# A nanobody against a Gallionellaceae phosphatase domain

The binder covers a surface made of a short stretch of strand, the helix that follows it, and neighbouring loops. The target is a tyrosine-specific protein phosphatase domain-containing protein from Gallionellaceae, and the binder is a nanobody. All structures and binding outcomes here are computer predictions, not measurements.

Target sequence: MPLKNVMFTGREQAESRHGWPDWAIISITEPDYYPANLQPGWHSVLRLEFDDIVETRDPYVLFTHQQARVIIEFVRECHIRSCEGILVHCKAGVSRSAAVAKWISEKHHLAFPAGYDLYNRHVYAVLRDEYMLG

Starting nanobody: QVQLVESGGGLVQAGGSLRLSCAASGRTGSVFWVGWFRQAPGKEREFVAVVDGSGGSTDYAHSVKGRFTISRDNAKNTVYLQMNSLKPEDTAVYYCAVFGLDSELRQLFYWGQGTQVTVSS

Predicted starting complex, target first:
Amino acid sequence: MPLKNVMFTGREQAESRHGWPDWAIISITEPDYYPANLQPGWHSVLRLEFDDIVETRDPYVLFTHQQARVIIEFVRECHIRSCEGILVHCKAGVSRSAAVAKWISEKHHLAFPAGYDLYNRHVYAVLRDEYMLG
Amino acid sequence: QVQLVESGGGLVQAGGSLRLSCAASGRTGSVFWVGWFRQAPGKEREFVAVVDGSGGSTDYAHSVKGRFTISRDNAKNTVYLQMNSLKPEDTAVYYCAVFGLDSELRQLFYWGQGTQVTVSS
């Protein structure tokens, strides 16, 4: 069954709801920060830690090609196992989660907010480039 | 369906203060994030500040931290940007935007019309 939906939101909204049994969640937090307190019930959970930056800047952690491969494989597994949707969250739901959701929406031909341009450019570009190489 | 109206812009001398308001109307919703963005002539729109649905979590662009404060009054569906110690570099059209999921779990993304802030030397 094809993946039908992708959405993105902030940490507060992600933590406030029970998991949807047919939906996976990708949880993005800052490195060495308290993990998101996700409620039970999600089909699958992927947790990643990286900062909202677009170029190397110590001590912050830039999104890597290896993290992109993990996301790509997770989304592929969700598609194969008939997940209905994927919710992606970060802190504010503006930049990092939007970049991942944008990439998913393009890969699977899903709705994404028209004119949304606030996504993290680096995260999006690395996902696009890593998928094309694989 | 959320409509956003910004107000409070104007002309002010450097070192002065302004308070911008972003009033949301339309369907009463869930808790959603609201942000302020600005665009100076010939430049791309840039992030200024954001506040979460409860008002408990905020974030700011590096250039405004310590001078600008974002807050919200959920009883009035209004978000404020208090801008102190204004500089000519703060001159721009200021926009508010909403994002997140509404109470019907639909993806939100709406801009306001913008309000002009001009800071003179």

Numbering runs sequentially along each chain and follows no antibody scheme. Each trial mutates the template, meaning the best design so far.

## CDR1 and CDR2 at the target helix

With serine 54 to lysine in CDR2, the binder's predicted hold on the target is unchanged. Serine hydrogen-bonds to target Glu12, whereas lysine only packs against it, forming no salt bridge despite the opposite charges. The starting design remains the template.

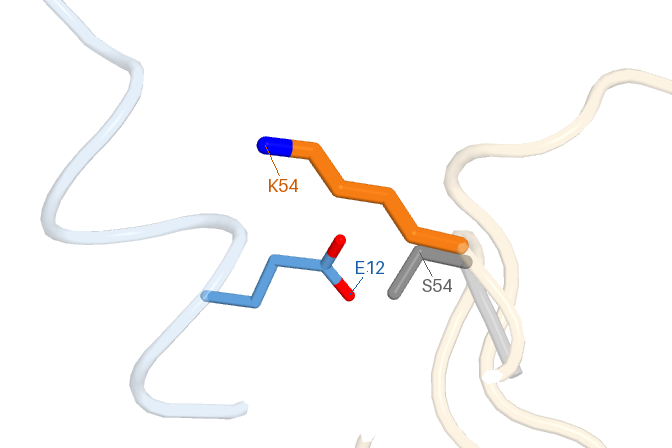
Serine 54 to lysine beside target Glu12, with the old side chain gray, the new one orange and target residues blue. Only one of the repeated predictions is pictured each time, with dashes for its possible hydrogen bonds; the text goes by what most predictions agree on, which may be fewer bonds.

Against that baseline, serine 30 to asparagine in CDR1 leaves predicted affinity where it was. Serine only grazes target Gln13 and asparagine makes no lasting contact, so little seems to be at stake. The template stays.

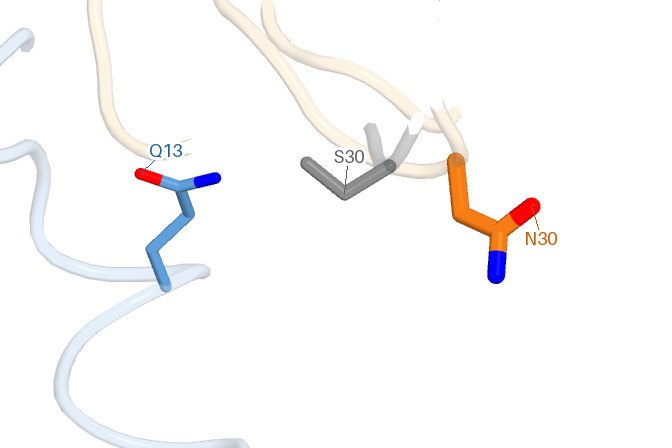
Serine 30 to asparagine, with target Gln13.

The short version for glycine 53 to asparagine in CDR2: likely much better binding. Locally this is puzzling, since glycine's backbone hydrogen bond to target Glu12 gives way to a glancing contact with Gln13. But the whole pose shifts. Binder Trp33 now hydrogen-bonds to the backbone of target Gly93 and packs against Val94, and binder Phe32 reaches target Thr9, while CDR3 gives up contacts with target Thr9, Gln13 and Val94. The gain probably comes from this reseating, and the mutant becomes the template.

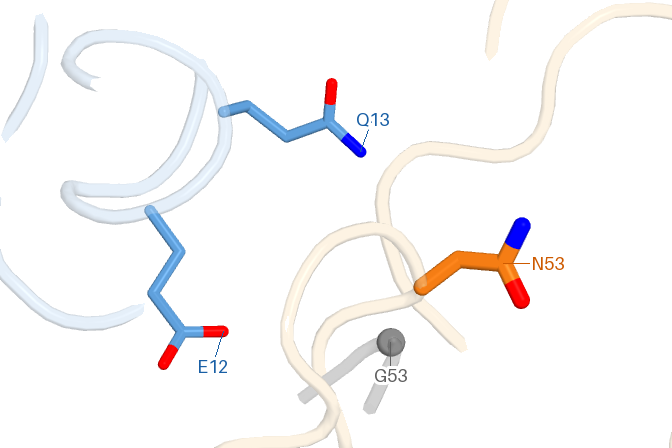
Glycine 53 to asparagine, with target Glu12 and Gln13.

With aspartate 52 to leucine and glycine 55 to lysine, the modelled hold loosens greatly. Aspartate lay against target Glu12, while leucine meets Ala92; lysine loses glycine's backbone bond to Glu12. The pose moves again, undoing binder Trp33's new contacts. This trial alone cannot apportion the blame, and neither mutation is kept.

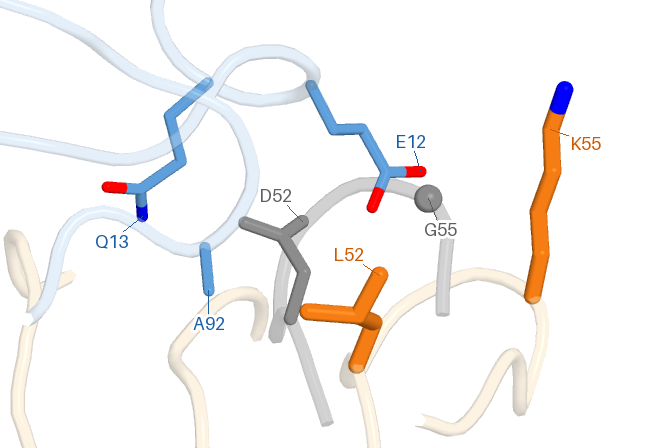
Aspartate 52 to leucine and glycine 55 to lysine, with target Glu12, Gln13 and Ala92.

Aspartate 52 to leucine on its own sharply lowers predicted affinity. One might expect that removing a negative charge beside target Glu12 would help. Leucine still packs there, but binder Gly55 loses its backbone bond to that glutamate, suggesting that the acid helps to arrange CDR2. Asp52 stays.

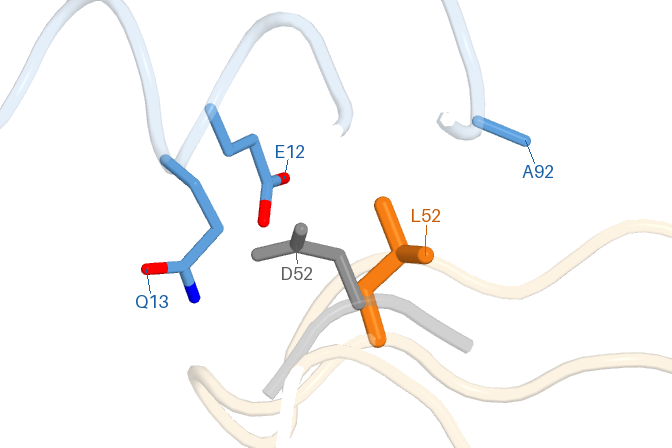
Aspartate 52 to leucine, with target Glu12, Gln13 and Ala92.

## The CDR loops along the helix and strand

For serine 57 to asparagine in CDR2 with phenylalanine 99 to tyrosine in CDR3, the forecast is much worse binding. Asparagine loses serine's side-chain hydrogen bond to target Glu12, though it gains one to the Lys91 backbone. Tyrosine bonds to the backbone of target Phe8 and loses contact with Tyr116, while binder Gln107 loses its own bond to Phe8. Either mutation could be responsible, and both are dropped.

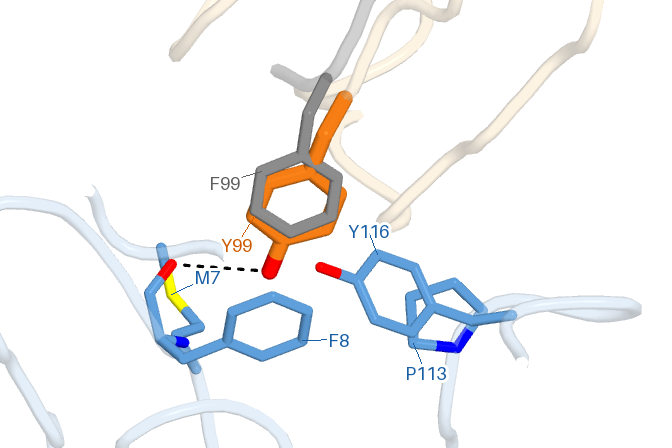
Phenylalanine 99 to tyrosine, with target Met7, Phe8, Pro113 and Tyr116.

With serine 54 to histidine and serine 57 to lysine, the predicted hold loosens. Histidine adds target Ser16 to the existing Gln13 contact. Lysine keeps the backbone bond to target Glu12 but replaces serine's side-chain bond with packing. That lost bond is a plausible cause, though unproven in a double mutant. The template stands.

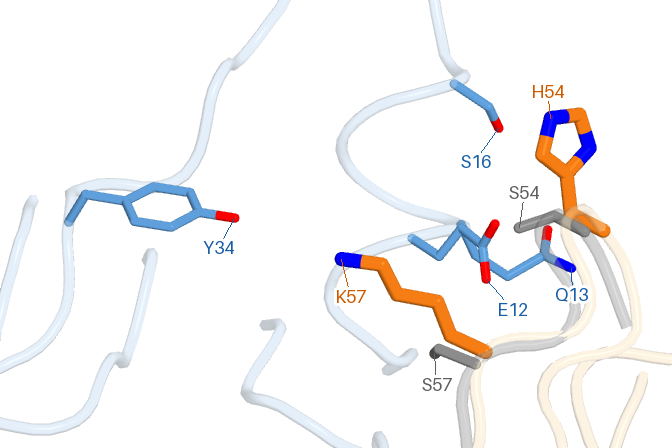
Serine 54 to histidine and serine 57 to lysine, with target Glu12, Gln13, Ser16 and Tyr34.

Serine 54 to tyrosine keeps computed affinity at baseline and is not adopted. The ring spreads over target Glu12, Gln13 and Ser16, where serine touched only Gln13, while binder Phe37 loses target Val94. Covering more of this polar helix brings no evident net benefit.

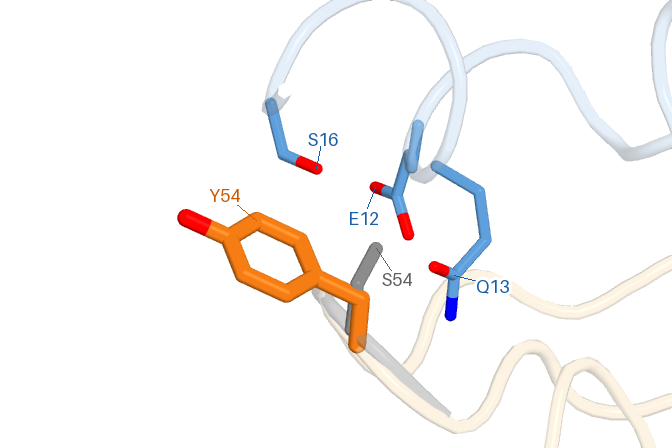
Serine 54 to tyrosine, with target Glu12, Gln13 and Ser16.

Serine 57 to histidine likely means worse binding. Serine bonds to target Glu12 through both backbone and side chain; histidine hardly reaches it, and binder Gly55 lets go too. A small hydroxyl seems to fit this carboxylate in a way the larger replacements do not, so Ser57 stays.

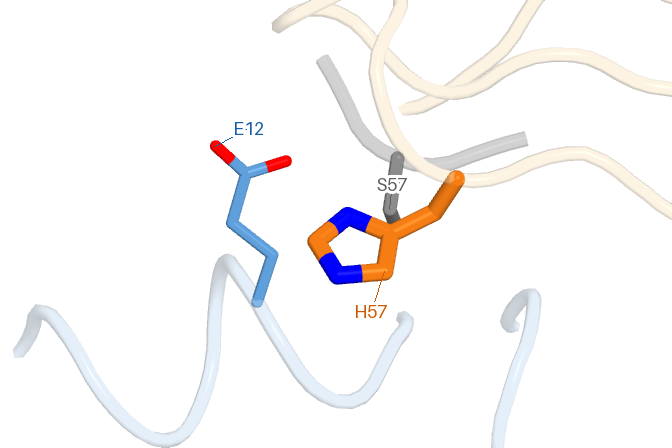
Serine 57 to histidine, with target Glu12.

With valine 31 to isoleucine in CDR1 and leucine 101 to methionine in CDR3, the modelled hold is unchanged. Position 31 still only brushes target Gln13, and position 101 still packs against target Met7. These conservative swaps preserve their partners, and neither is carried forward.

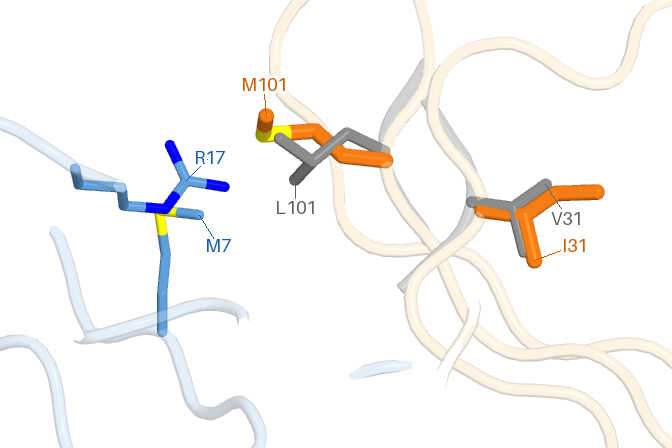
Valine 31 to isoleucine and leucine 101 to methionine, with target Met7 and Arg17.

## CDR3 at the strand and loop, CDR2 at the helix

Relative to the template, phenylalanine 99 to leucine raises predicted affinity. The ring touched target Phe8, Pro113 and Tyr116, and leucine keeps only Phe8. However, binder Gln107 now packs against Phe8, and binder Leu105 gains a backbone hydrogen bond to target Asn5. A smaller hydrophobic side chain may let the rest of CDR3 settle against the target. This becomes the template.

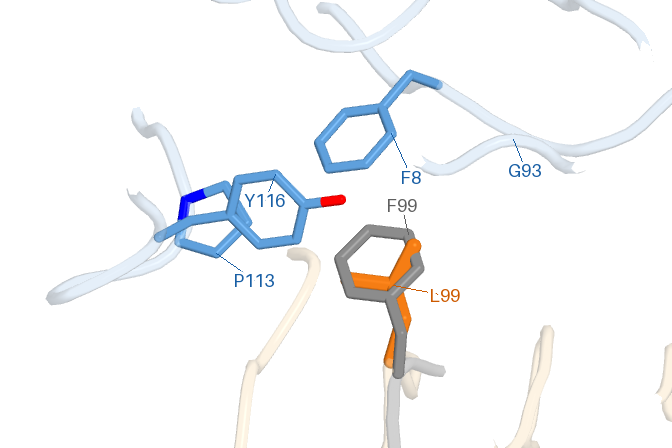
Phenylalanine 99 to leucine, with target Phe8, Gly93, Pro113 and Tyr116.

The short version for serine 54 to leucine: likely no change. Leucine keeps target Gln13 and adds Ser16, but as with tyrosine, the wider coverage does not pay. The template keeps its serine.

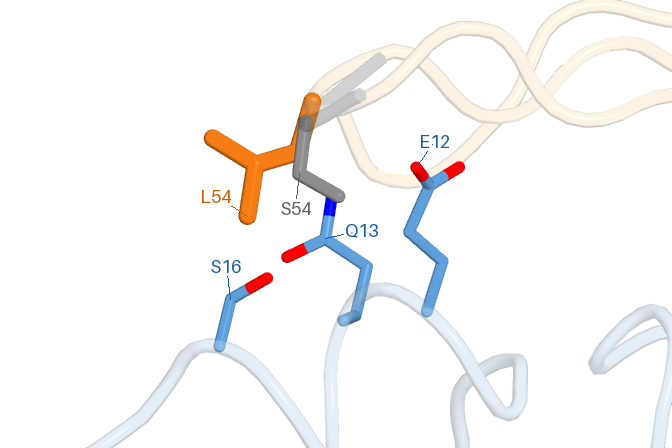
Serine 54 to leucine, with target Glu12, Gln13 and Ser16.

With phenylalanine 109 to histidine in CDR3, the predicted hold loosens. Phenylalanine lies across target Gly115, Tyr116 and Leu118, whereas histidine retains only Tyr116. The smaller, more polar ring is probably a poor cover for this hydrophobic patch, and Phe109 stays.

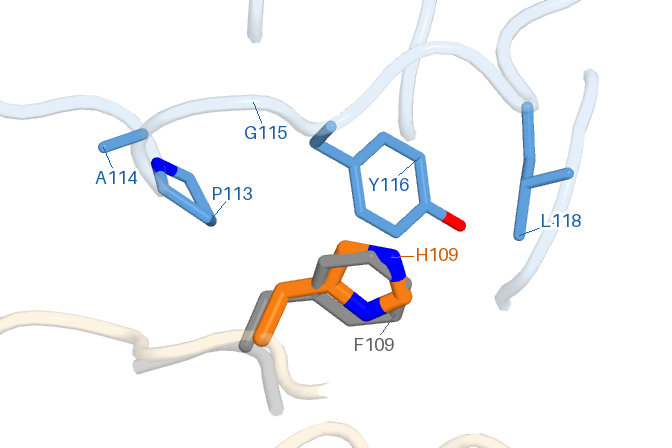
Phenylalanine 109 to histidine, with the target loop from Pro113 to Leu118.

Asparagine 53 to valine holds computed affinity at baseline, so the template is unaltered. Both residues merely skim target Gln13. The earlier gain here therefore seems to owe little to the amide, and perhaps more to replacing a flexible glycine.

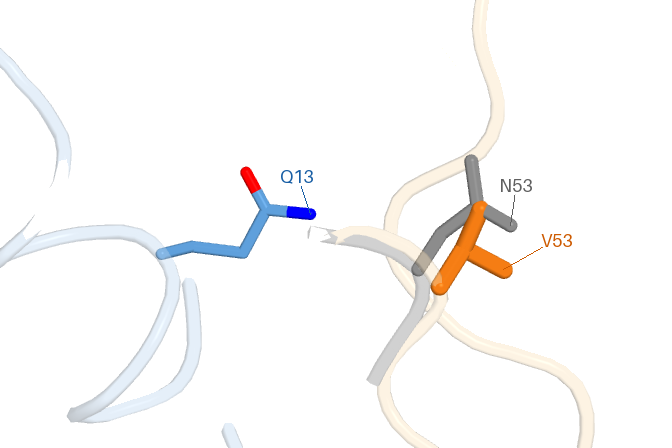
Asparagine 53 to valine, with target Gln13.

For leucine 99 back to phenylalanine together with phenylalanine 109 to histidine, expect much worse binding. The complex has no reliable predicted arrangement, so no new contacts can be read. Each change is unfavorable separately, and their costs appear to compound. Both are discarded.

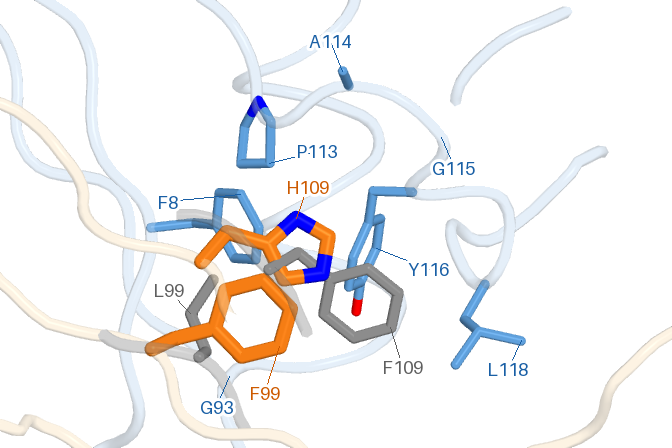
Leucine 99 to phenylalanine and phenylalanine 109 to histidine, with target residues including Phe8, Tyr116 and Leu118.

## Around target Gln13 and Phe8

With aspartate 52 to glutamate, the modelled hold is unchanged. The longer acid stays near target Glu12, reaches Gly10 and hydrogen-bonds to the backbone of Glu12 and Gln13, perhaps offsetting the hydrogen bond that binder Ser57 loses. Unlike leucine, a second acid is tolerated, though the template retains aspartate.

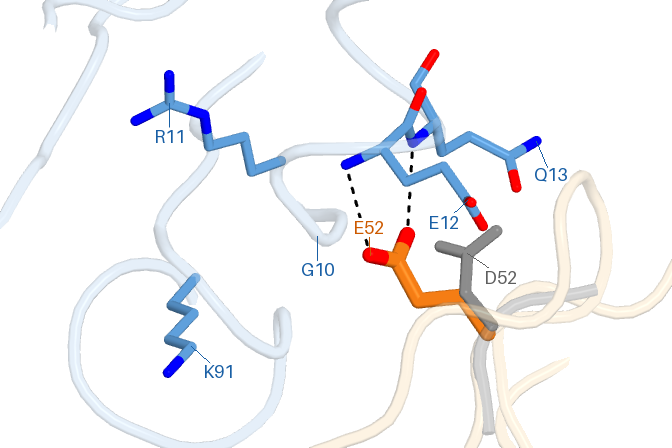
Aspartate 52 to glutamate, with target Gly10 through Gln13 and Lys91.

Phenylalanine 32 to leucine in CDR1, paired with serine 54 to leucine, raises predicted affinity. Leu32 keeps the backbone bond to target Gln13 and packs against that residue instead of Thr9; position 54 still touches Gln13. Further off, binder Leu99 gains target Tyr116, and binder Leu105 trades its bond to target Asn5 for packing on Met7 and Trp23. Since Leu54 alone was neutral, the gain probably needs Leu32, by itself or in combination. Both enter the template.

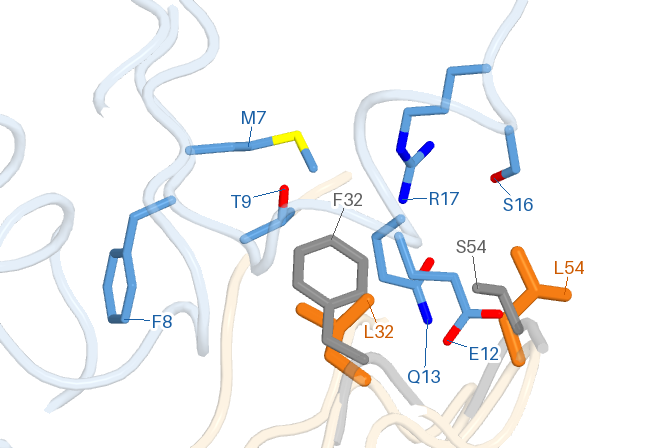
Phenylalanine 32 to leucine and serine 54 to leucine, with target residues including Thr9, Gln13 and Ser16.

Leucine 99 to arginine likely makes binding much worse. Arginine still packs against target Phe8 and Tyr116 and even hydrogen-bonds to the Phe8 backbone, but binder Leu105 comes off target Met7, Trp20 and Trp23. A long, charged side chain among these aromatics apparently disturbs the rest of CDR3. Leu99 stays.

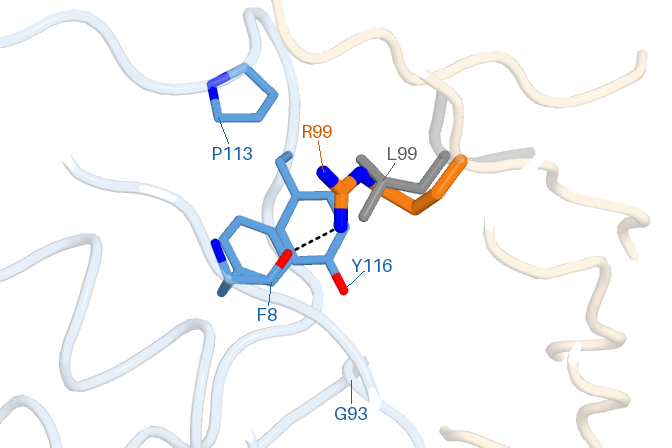
Leucine 99 to arginine, with target Phe8, Gly93, Pro113 and Tyr116.

## The whole interface

The best design carries Leu32, Asn53, Leu54 and Leu99. It is predicted to bind far better than the starting nanobody, with a confidently modelled interface.

Final nanobody: QVQLVESGGGLVQAGGSLRLSCAASGRTGSVLWVGWFRQAPGKEREFVAVVDNLGGSTDYAHSVKGRFTISRDNAKNTVYLQMNSLKPEDTAVYYCAVLGLDSELRQLFYWGQGTQVTVSS

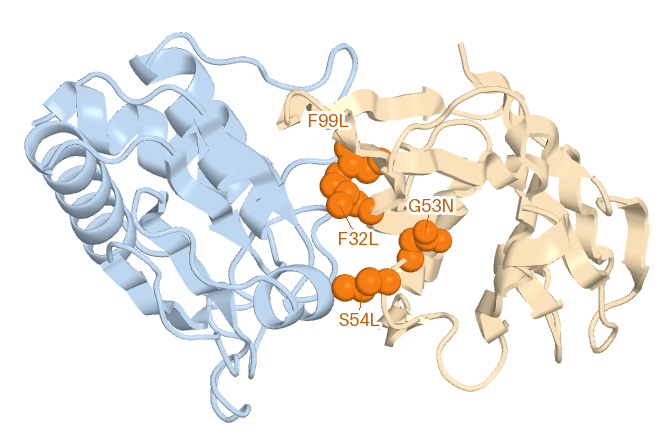
The final complex, with the target pale blue, the binder pale orange and side chains that differ from the start as orange spheres.

At target Glu12, the predictions favor a CDR2 that offers backbone hydrogen bonds from Gly55, Gly56 and Ser57, along with the serine hydroxyl. They prefer an acid to leucine at binder position 52, despite the like charge, and a residue other than glycine at 53. Position 54 is permissive, and the favored design has leucine at 32 against target Gln13.

The remaining surface mostly calls for hydrophobic side chains of the proper size: binder Leu99 against target Phe8 and Tyr116, leucine or methionine at 101 against Met7, and Phe109 across Gly115, Tyr116 and Leu118. Several residues that were never mutated also contribute in the model. Binder Leu105 covers target Met7, Trp20 and Trp23, Gln107 bonds to the target strand, Trp33, Phe37 and Trp111 share the patch around target Val94 and Leu118, and Asp59 forms a salt bridge with target Lys91.

The predictions argue against larger side chains at binder position 57, bulk or charge at 99, and histidine at 109. They give little reason to add a contact for its own sake, especially when a neighbouring residue loses its place on the target.